# Fitting a nanobody to SecB

The surface this nanobody covers has two parts: a β-strand with backbone groups available for hydrogen bonding, and nearby helices that present hydrophobic side chains among charged ones. It belongs to the preprotein translocase subunit SecB from Bacillaceae. All structures and outcomes here are computed predictions, untested by experiment.

Target sequence: MSDIKSVLKFNDFLVEETIFKRNYVEAGDFDLEFDFNASAMLSETEDKAKLELTCILFDEDFNDGKAPFYMKTTIVGHFECENVSIQEFEFNAMAILLPYIRAFITSFTSQSGIPPVILPPINVFNYFKRENNNQN

Starting nanobody: EVQLQASGGGLVQAGGSLRLSCAASRSNSLISIDGWYRQAPGKQRELVASIASFGFTDYPDSVKGRFAISRDNAENTVYLQMNSLKPEDTAVYYCNTLTLGGREFWGQGTQVTVSS

Here is the predicted structure of the unmutated complex.
């Protein structure tokens, strides 16, 4: 038996809400617009936590009539944790949940009469460190 | 579309202070990193401060301890407090937001001039 210092254990997730709206726009190439929001909560005993992770597709371009659809999906991940800061929890939980919300979006869009959406993989560690973000 | 407006630049004596503001055109709850960059004549633009969602900040050694970045979500504004200014800090300063989805927004520059 190895002695593992586990800061965070992922238990499950559920889809809390999905909103999907279509535009009548001509078929064509479009640049995928997507972004995220996250909200974390710890239990009173601080041994359990959840993260609400929301992905929004075409938030701006849909209202301008430039995108074929709008989609907003919120998932909630449930975790067990041990002495983690809220910042540390948010960071790690988001990294765990991103593949799941990505897969849900692809599955949903593939069944919806539009070309399936495949979000790029996102490395949250590299993103928040900005280690390669010096301007040219 | 989010538009960023940088302000607060000006002429200041060495040793003085300035506070730059970067106001966003609308509220933004998206996961992002906000940053301040500067570009002096003949030099490459360089990062001078960043603040991420979740509160992580970072500074290059050249300004660490003198500059402080902060965010006011109620005002949709990111601030750069610049203290102990040196003539070497003279540059055009730009604010920037990079979202987790890879969208990037730049403000127009504001000139900071530090005289001896």
């Amino acid at each position: 038996m190895s002695d593992i210092k586990s800061v965070l254990k992922f238990n499950d997730f559920l889809v809390e809400e999905t909103i999907f709206k279509r535009n009548y726009v001509e078929a064509g190439d479009f640049d995928l617009e997507f972004d995220f929001n996250a909200s974390a909560m710890l239990s009173e005993t601080e041994d359990k936590a959840k993260l609400e992770l929301t992905c929004i597709l075409f938030d701006e371009d849909f209202n301008d009539g430039k995108a074929p659809f709008y989609m907003k999906t919120t998932i909630v991940g449930h975790f067990e944790c041990e002495n983690v800061s809220i910042q540390e929890f948010e960071f790690n939980a988001m990294a765990i949940l991103l593949p799941y919300i990505r897969a849900f979006i692809t599955s949903f869009t593939s069944q919806s009469g539009i070309p399936p959406v495949i979000l790029p993989p996102i490395n949250v560690f590299n993103y928040f460190k900005r280690e390669n973000n010096n301007q040219n | 579309e989010v538009q960023l407006q940088a302000s607060g630049g000006g002429l200041v004596q060495a040793g003085g202070s300035l506070r730059l503001s970067c106001a966003a055109s609308r509220s933004n709850s998206l996961i992002s990193i906000d940053g301040w960059y500067r570009q002096a004549p003949g030099k490459q633009r360089e990062l001078v401060a960043s603040i991420a969602s979740f509160g992580f900040t970072d500074y290059p050694d050249s300004v660490k301890g003198r500059f402080a970045i902060s965010r006011d979500n109620a005002e949709n504004t990111v601030y750069l407090q610049m203290n102990s200014l040196k003539p070497e800090d003279t540059a055009v300063y730009y604010c920037n937001t990079l979202t987790l989805g890879g969208r990037e927004f730049w403000g127009q520059g504001t000139q900071v001039t530090v005289s001896s």

Numbering runs sequentially along each chain rather than following an antibody scheme. At the start, the binder's I31, in CDR1, pairs its backbone with F36 of the target strand. In CDR3, T99 and G101 hydrogen-bond to target D35, while L100 nestles against target F36, M94, I122 and Y127. In CDR2, F54 rests on the helices. This design is the current lead as editing begins.

## Round 1: S29G and T99H

Together, S29G and T99H are predicted to be strongly deleterious. In the current lead, binder S29 only grazes target F36 and N37, whereas T99 lies against target D35 and hydrogen-bonds to it. The variant cannot be placed reliably, so its contacts are unknown. Histidine may be too large to reproduce threonine's bond, and glycine may loosen CDR1. Neither edit is kept.

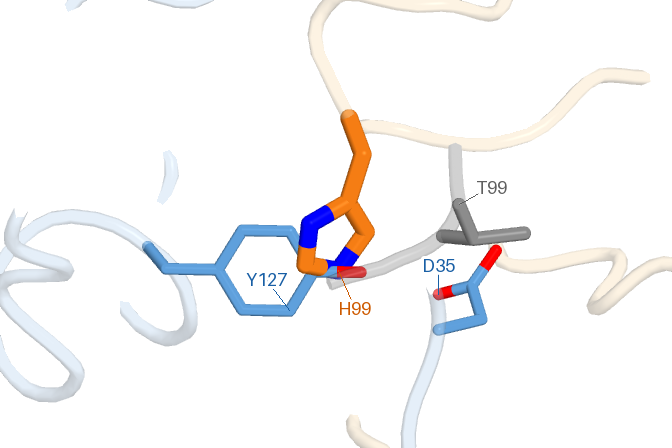
T99H near target D35 and Y127, with the variant overlaid on the earlier pose, the old side chain gray, the new one orange and target residues blue. In every panel, a dashed line is a polar contact in that particular model; the text goes by what most predictions agree on, which may be fewer bonds.

## Round 2: S29Y, D34E and R103G

The calculation heavily disfavors S29Y with D34E and R103G, and the current lead stands. Binder S29 and D34 have little or no contact with the target, but R103 forms salt bridges with target E33 and E60. No dependable pose emerges afterward. Losing a positive charge beside these acids is a plausible cause, though the three edits are not separated.

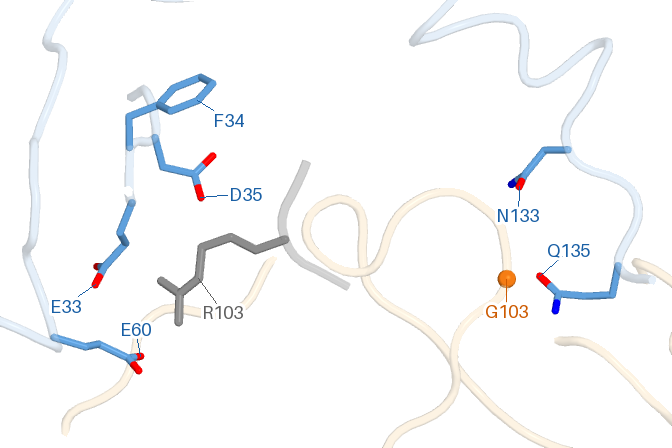
R103G overlaid on the earlier pose, near target E33, D35 and E60.

## Round 3: L30Y and L98F

With L30Y and L98F, the nanobody is much less likely to bind, by the model. Beforehand, binder L30 leans on target D35, and L98 meets target Y127 through packing and a backbone hydrogen bond. The variant's placement is uncertain. Either aromatic ring could crowd a space that accommodates leucine, and the pair is dropped.

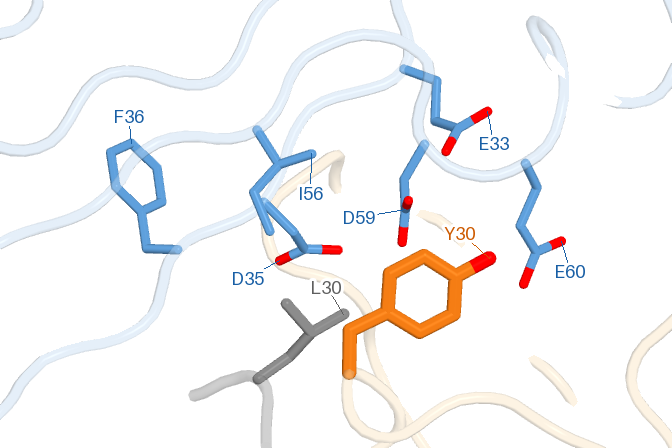
L30Y overlaid on the earlier pose, near target D35, I56 and D59.

## Round 4: I33M and D34Y

I33M and D34Y are predicted to weaken binding, so the starting design remains the current lead. Binder I33 makes a backbone hydrogen bond to target Y127 and sits against Y127, F128 and R130. The variant adopts a different pose, in which M33 only brushes target F128 and Y34, at a previously unengaged position, rests against it. The new aromatic contact apparently does not repay what is lost.

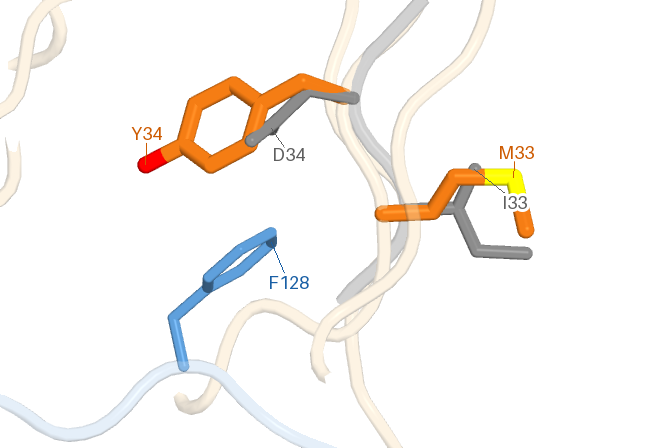
I33M and D34Y beside target F128, with the old binder overlaid on the new pose.

## Round 5: L30Y and S53D

Pairing L30Y with S53D is predicted to be beneficial, and both enter the current lead. Binder Y30 keeps leucine's contact with target D35, extends to I56 and D59, and hydrogen-bonds to D59. Binder position 53 gives up a faint contact with target F128.

Tyrosine's longer reach and hydroxyl offer the likelier explanation, although S53D may contribute. Since Y30 is accommodated here, suspicion for round 3 shifts toward L98F.

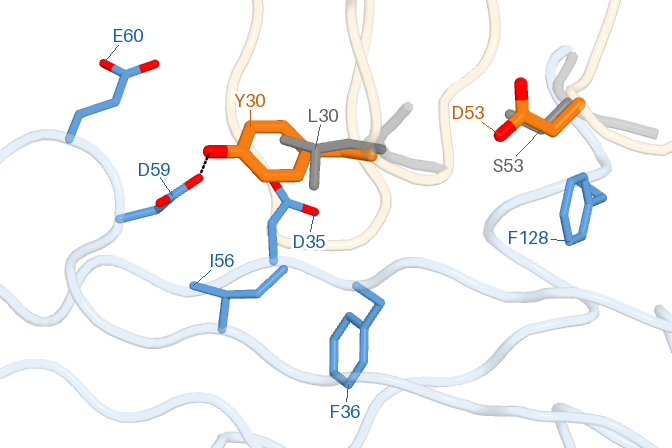
L30Y and S53D with target D35, I56, D59 and F128.

## Round 6: F56E and N96Q

F56E plus N96Q is strongly disfavored by the calculation and is discarded. In the current lead, binder F56 lies against target F91, and N96 just reaches target R130. The variant has no trustworthy pose. Replacing a ring with a carboxylate probably sacrifices hydrophobic packing, and it adds negative charge near the helix bearing target E90.

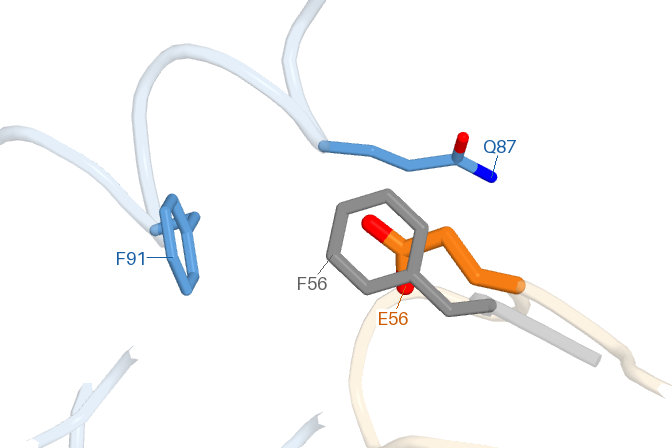
F56E overlaid on the earlier pose, near target Q87 and F91.

## Round 7: Y30L, I31F and D58N

Combining Y30L, I31F and D58N is predicted to weaken binding greatly, and none is retained. Y30L removes the hydroxyl that bonds to target D59. Binder I31 sits against target F36 and N37, where a bulky phenylalanine might disturb the backbone pairing. Binder D58 only skims target R130 and E131. Without a reliable pose for the variant, the cause remains open.

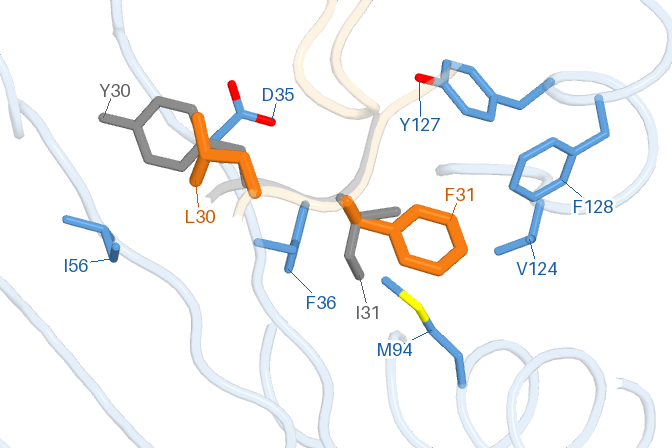
I31F and Y30L with target D35, F36, I56, M94 and Y127.

## Round 8: S50Q and T99R

By the model, S50Q and T99R make binding far less likely, leaving the current lead unchanged. Binder S50 has only a glancing contact with target R130, while T99 bonds to target D35. The new contacts cannot be determined. Arginine might seem a natural partner for aspartate, but this result and round 1 suggest that position 99 needs a small side chain. Both rounds include a second edit, so that reading is tentative.

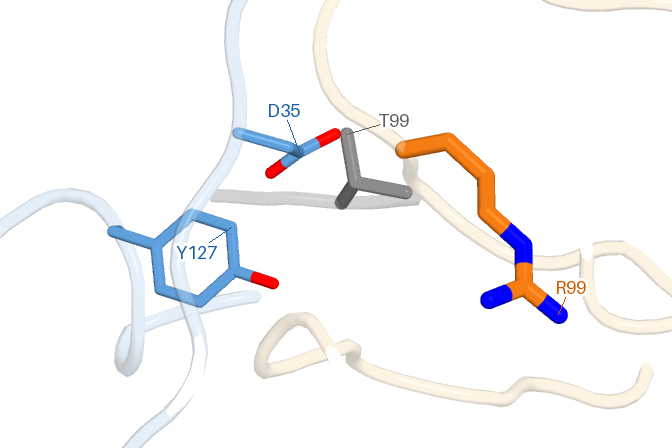
T99R overlaid on the earlier pose, near target D35 and Y127.

## Round 9: I31T and F54Y

The calculation favors I31T with F54Y, and this variant becomes the current lead. Binder T31 preserves the backbone pairing with target F36, adds a hydrogen bond to the backbone of A38 and contacts Y127. Binder Y54 leaves phenylalanine's partners F91, M94 and F128 to lie against target A40, I86 and E90, bonding to E90 and the A40 backbone.

Both new hydroxyls thus find the target strand, which may explain the gain. Elsewhere, binder S32 acquires a backbone hydrogen bond to target Y127 as L98 and L100 lose theirs. There are possible costs too: binder A52 leaves target F128, and binder D53 approaches the like-charged target E90.

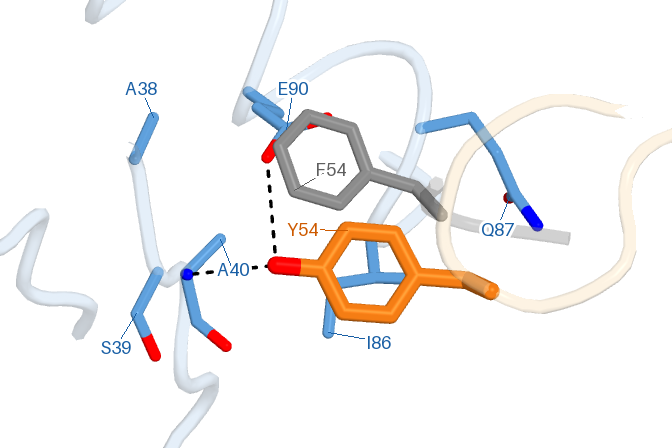
F54Y near target A40, I86 and E90, with the old binder overlaid on the new pose.

## Round 10: N28M, S29Y and L98G

N28M, S29Y and L98G together are predicted to strengthen binding, and all are carried forward. Binder Y29 retains serine's backbone hydrogen bond to target N37 and lays its ring against N37 and I56. Position 28 makes no lasting contact before or after, and G98 surrenders most of leucine's packing against target Y127 and R130.

Meanwhile, binder I33 gains contact with target F128, Y30 loses target I56, and Y54 loses its bond to target E90. The added ring may drive the improvement, or glycine may let the loops settle. S29Y also appears in round 2, so it is unlikely to explain that loss alone.

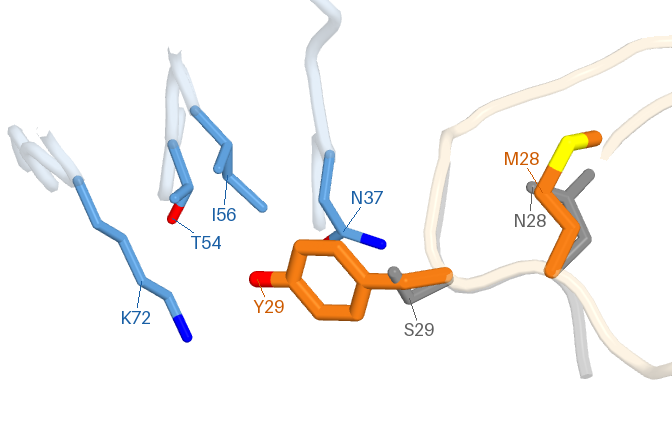
S29Y and N28M with target N37, T54, I56 and K72.

## Round 11: R26H and G101F

R26H and G101F are predicted to be highly deleterious and are set aside. Binder R26 forms a salt bridge with target E60, which a mostly neutral histidine would struggle to maintain. Binder G101 bonds through its backbone to target D35, an approach that may leave no room for a ring. The model finds no convincing arrangement for the variant, and either edit could be responsible.

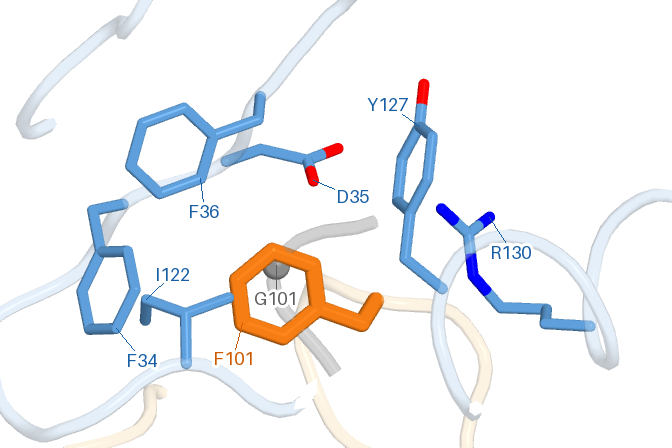
G101F with target D35, F36, I122 and Y127.

## Round 12: Y54E, F56L and R103L

A large loss of predicted binding follows Y54E, F56L and R103L, so the current lead stays. Before editing, binder Y54 spans target A40, I86 and E90, F56 touches target Q87, and R103 forms a salt bridge with target D35. The new pose is unresolved. Glutamate at 54 could repel E90, while leucine at 103 cannot pair with an acid, echoing round 2.

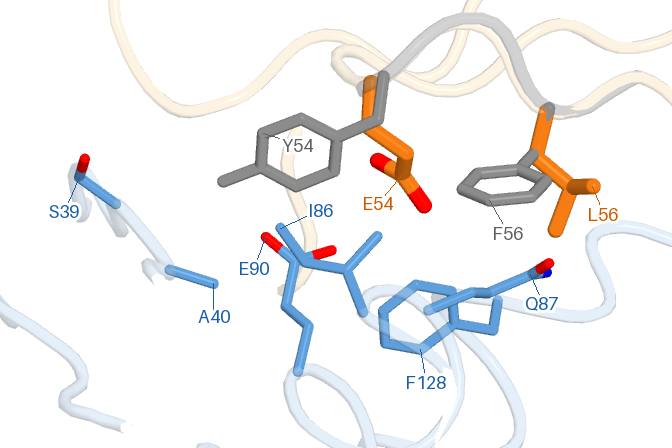
Y54E and F56L overlaid on the earlier pose, near target A40, I86, Q87 and E90.

## Round 13: S32Q and L100R

The model rates a nanobody with S32Q and L100R as far less likely to bind, and both edits are dropped. Binder S32 makes a backbone hydrogen bond to target Y127, and L100 occupies the hydrophobic patch of target F36, M94, I122 and Y127. No reliable complex is predicted afterward. Burying arginine's charge there would probably be costly, though the larger glutamine could also interfere.

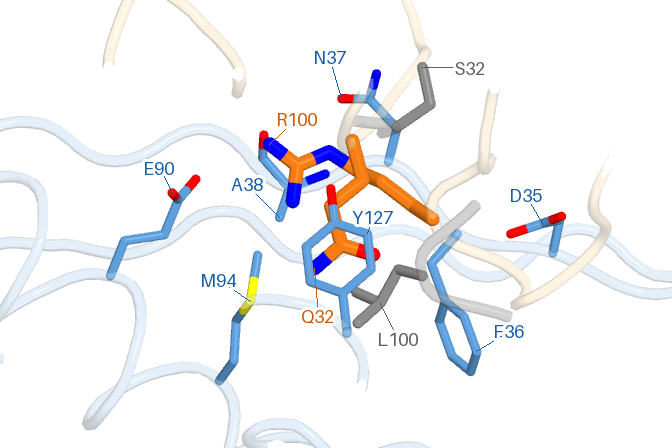
L100R and S32Q overlaid on the earlier pose, near target F36, M94 and Y127.

## Round 14: Y30L and Y54F

Restoring two starting residues through Y30L and Y54F is strongly disfavored by the calculation, so both tyrosines stay. Binder L30 still touches target D35 but cannot bond to D59. Binder F54 loses target A40 and I86, lying instead against Q87 and E90 with a backbone hydrogen bond to Q87.

The changes spread: binder Y29 loses its packing against target N37 and I56, and I33 leaves target F128, although binder L47 gains a backbone bond to target N132. The two tyrosines, taken together, appear to hold neighboring contacts in place.

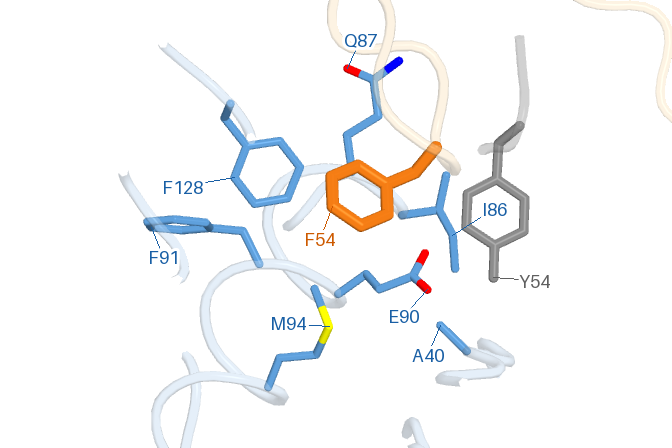
Y54F with target A40, I86, Q87 and E90.

## Round 15: Y30R, Y54R and G101N

Y30R, Y54R and G101N are predicted to weaken binding sharply and are not adopted. In the current lead, these binder positions hydrogen-bond to target D59, A40 and D35, respectively. The variant cannot be positioned with confidence. Both arginines would have acidic neighbors, so opposite charge may be a poor substitute for tyrosine's shape. Alternatively, position 101 may not tolerate a side chain, as round 11 also hints.

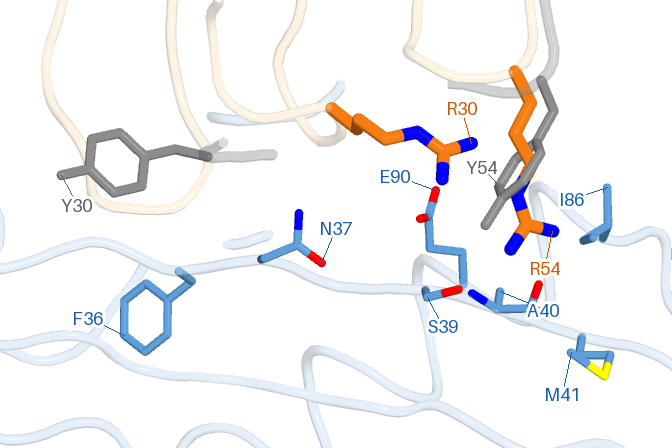
Y54R and Y30R overlaid on the earlier pose, near target N37, A40, I86 and E90.

## The resulting design

The best design is the one from round 10, carrying N28M, S29Y, L30Y, I31T, S53D, F54Y and L98G. The calculation favors it greatly over the start and models its interface with confidence.

Final nanobody: EVQLQASGGGLVQAGGSLRLSCAASRSMYYTSIDGWYRQAPGKQRELVASIADYGFTDYPDSVKGRFAISRDNAENTVYLQMNSLKPEDTAVYYCNTGTLGGREFWGQGTQVTVSS

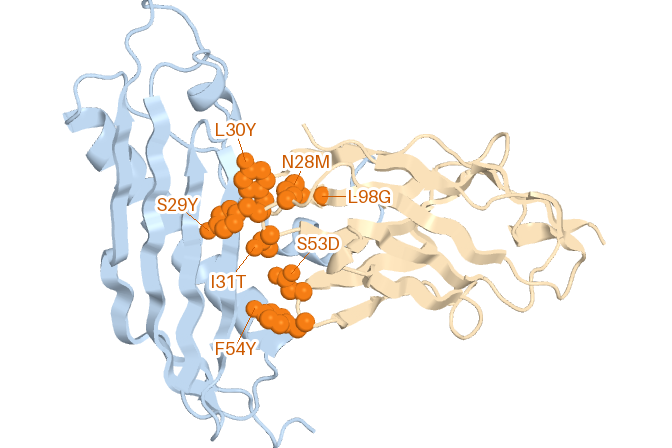
The whole final complex, with the target pale blue, the binder pale orange and side chains that differ from the start as orange spheres.

## What this target wants from a binder

Every round combines edits, so preferences at single positions are inferences. The predictions favor hydrogen bonds along the target strand, supported by aromatic packing. A compact threonine at binder position 31 bonds to the backbone of target F36 and A38, and tyrosine at 54 reaches that of A40. Tyrosine at 29 covers target N37 and I56, while tyrosine at 30 bonds to target D59.

On the hydrophobic surface, the predictions favor keeping aliphatic residues: binder I33 against target Y127 and F128, and L100 against target F36, M94, I122 and Y127. Near the acids, they favor retaining the binder's small T99 and G101 beside target D35, with arginines at 26 and 103 pairing with target E60 and D35.

The disfavored designs suggest avoiding extra bulk at binder positions 31, 98, 99 and 101, charge at 54, 56 or 100, removal of those arginines, and loss of the tyrosines at 30 and 54.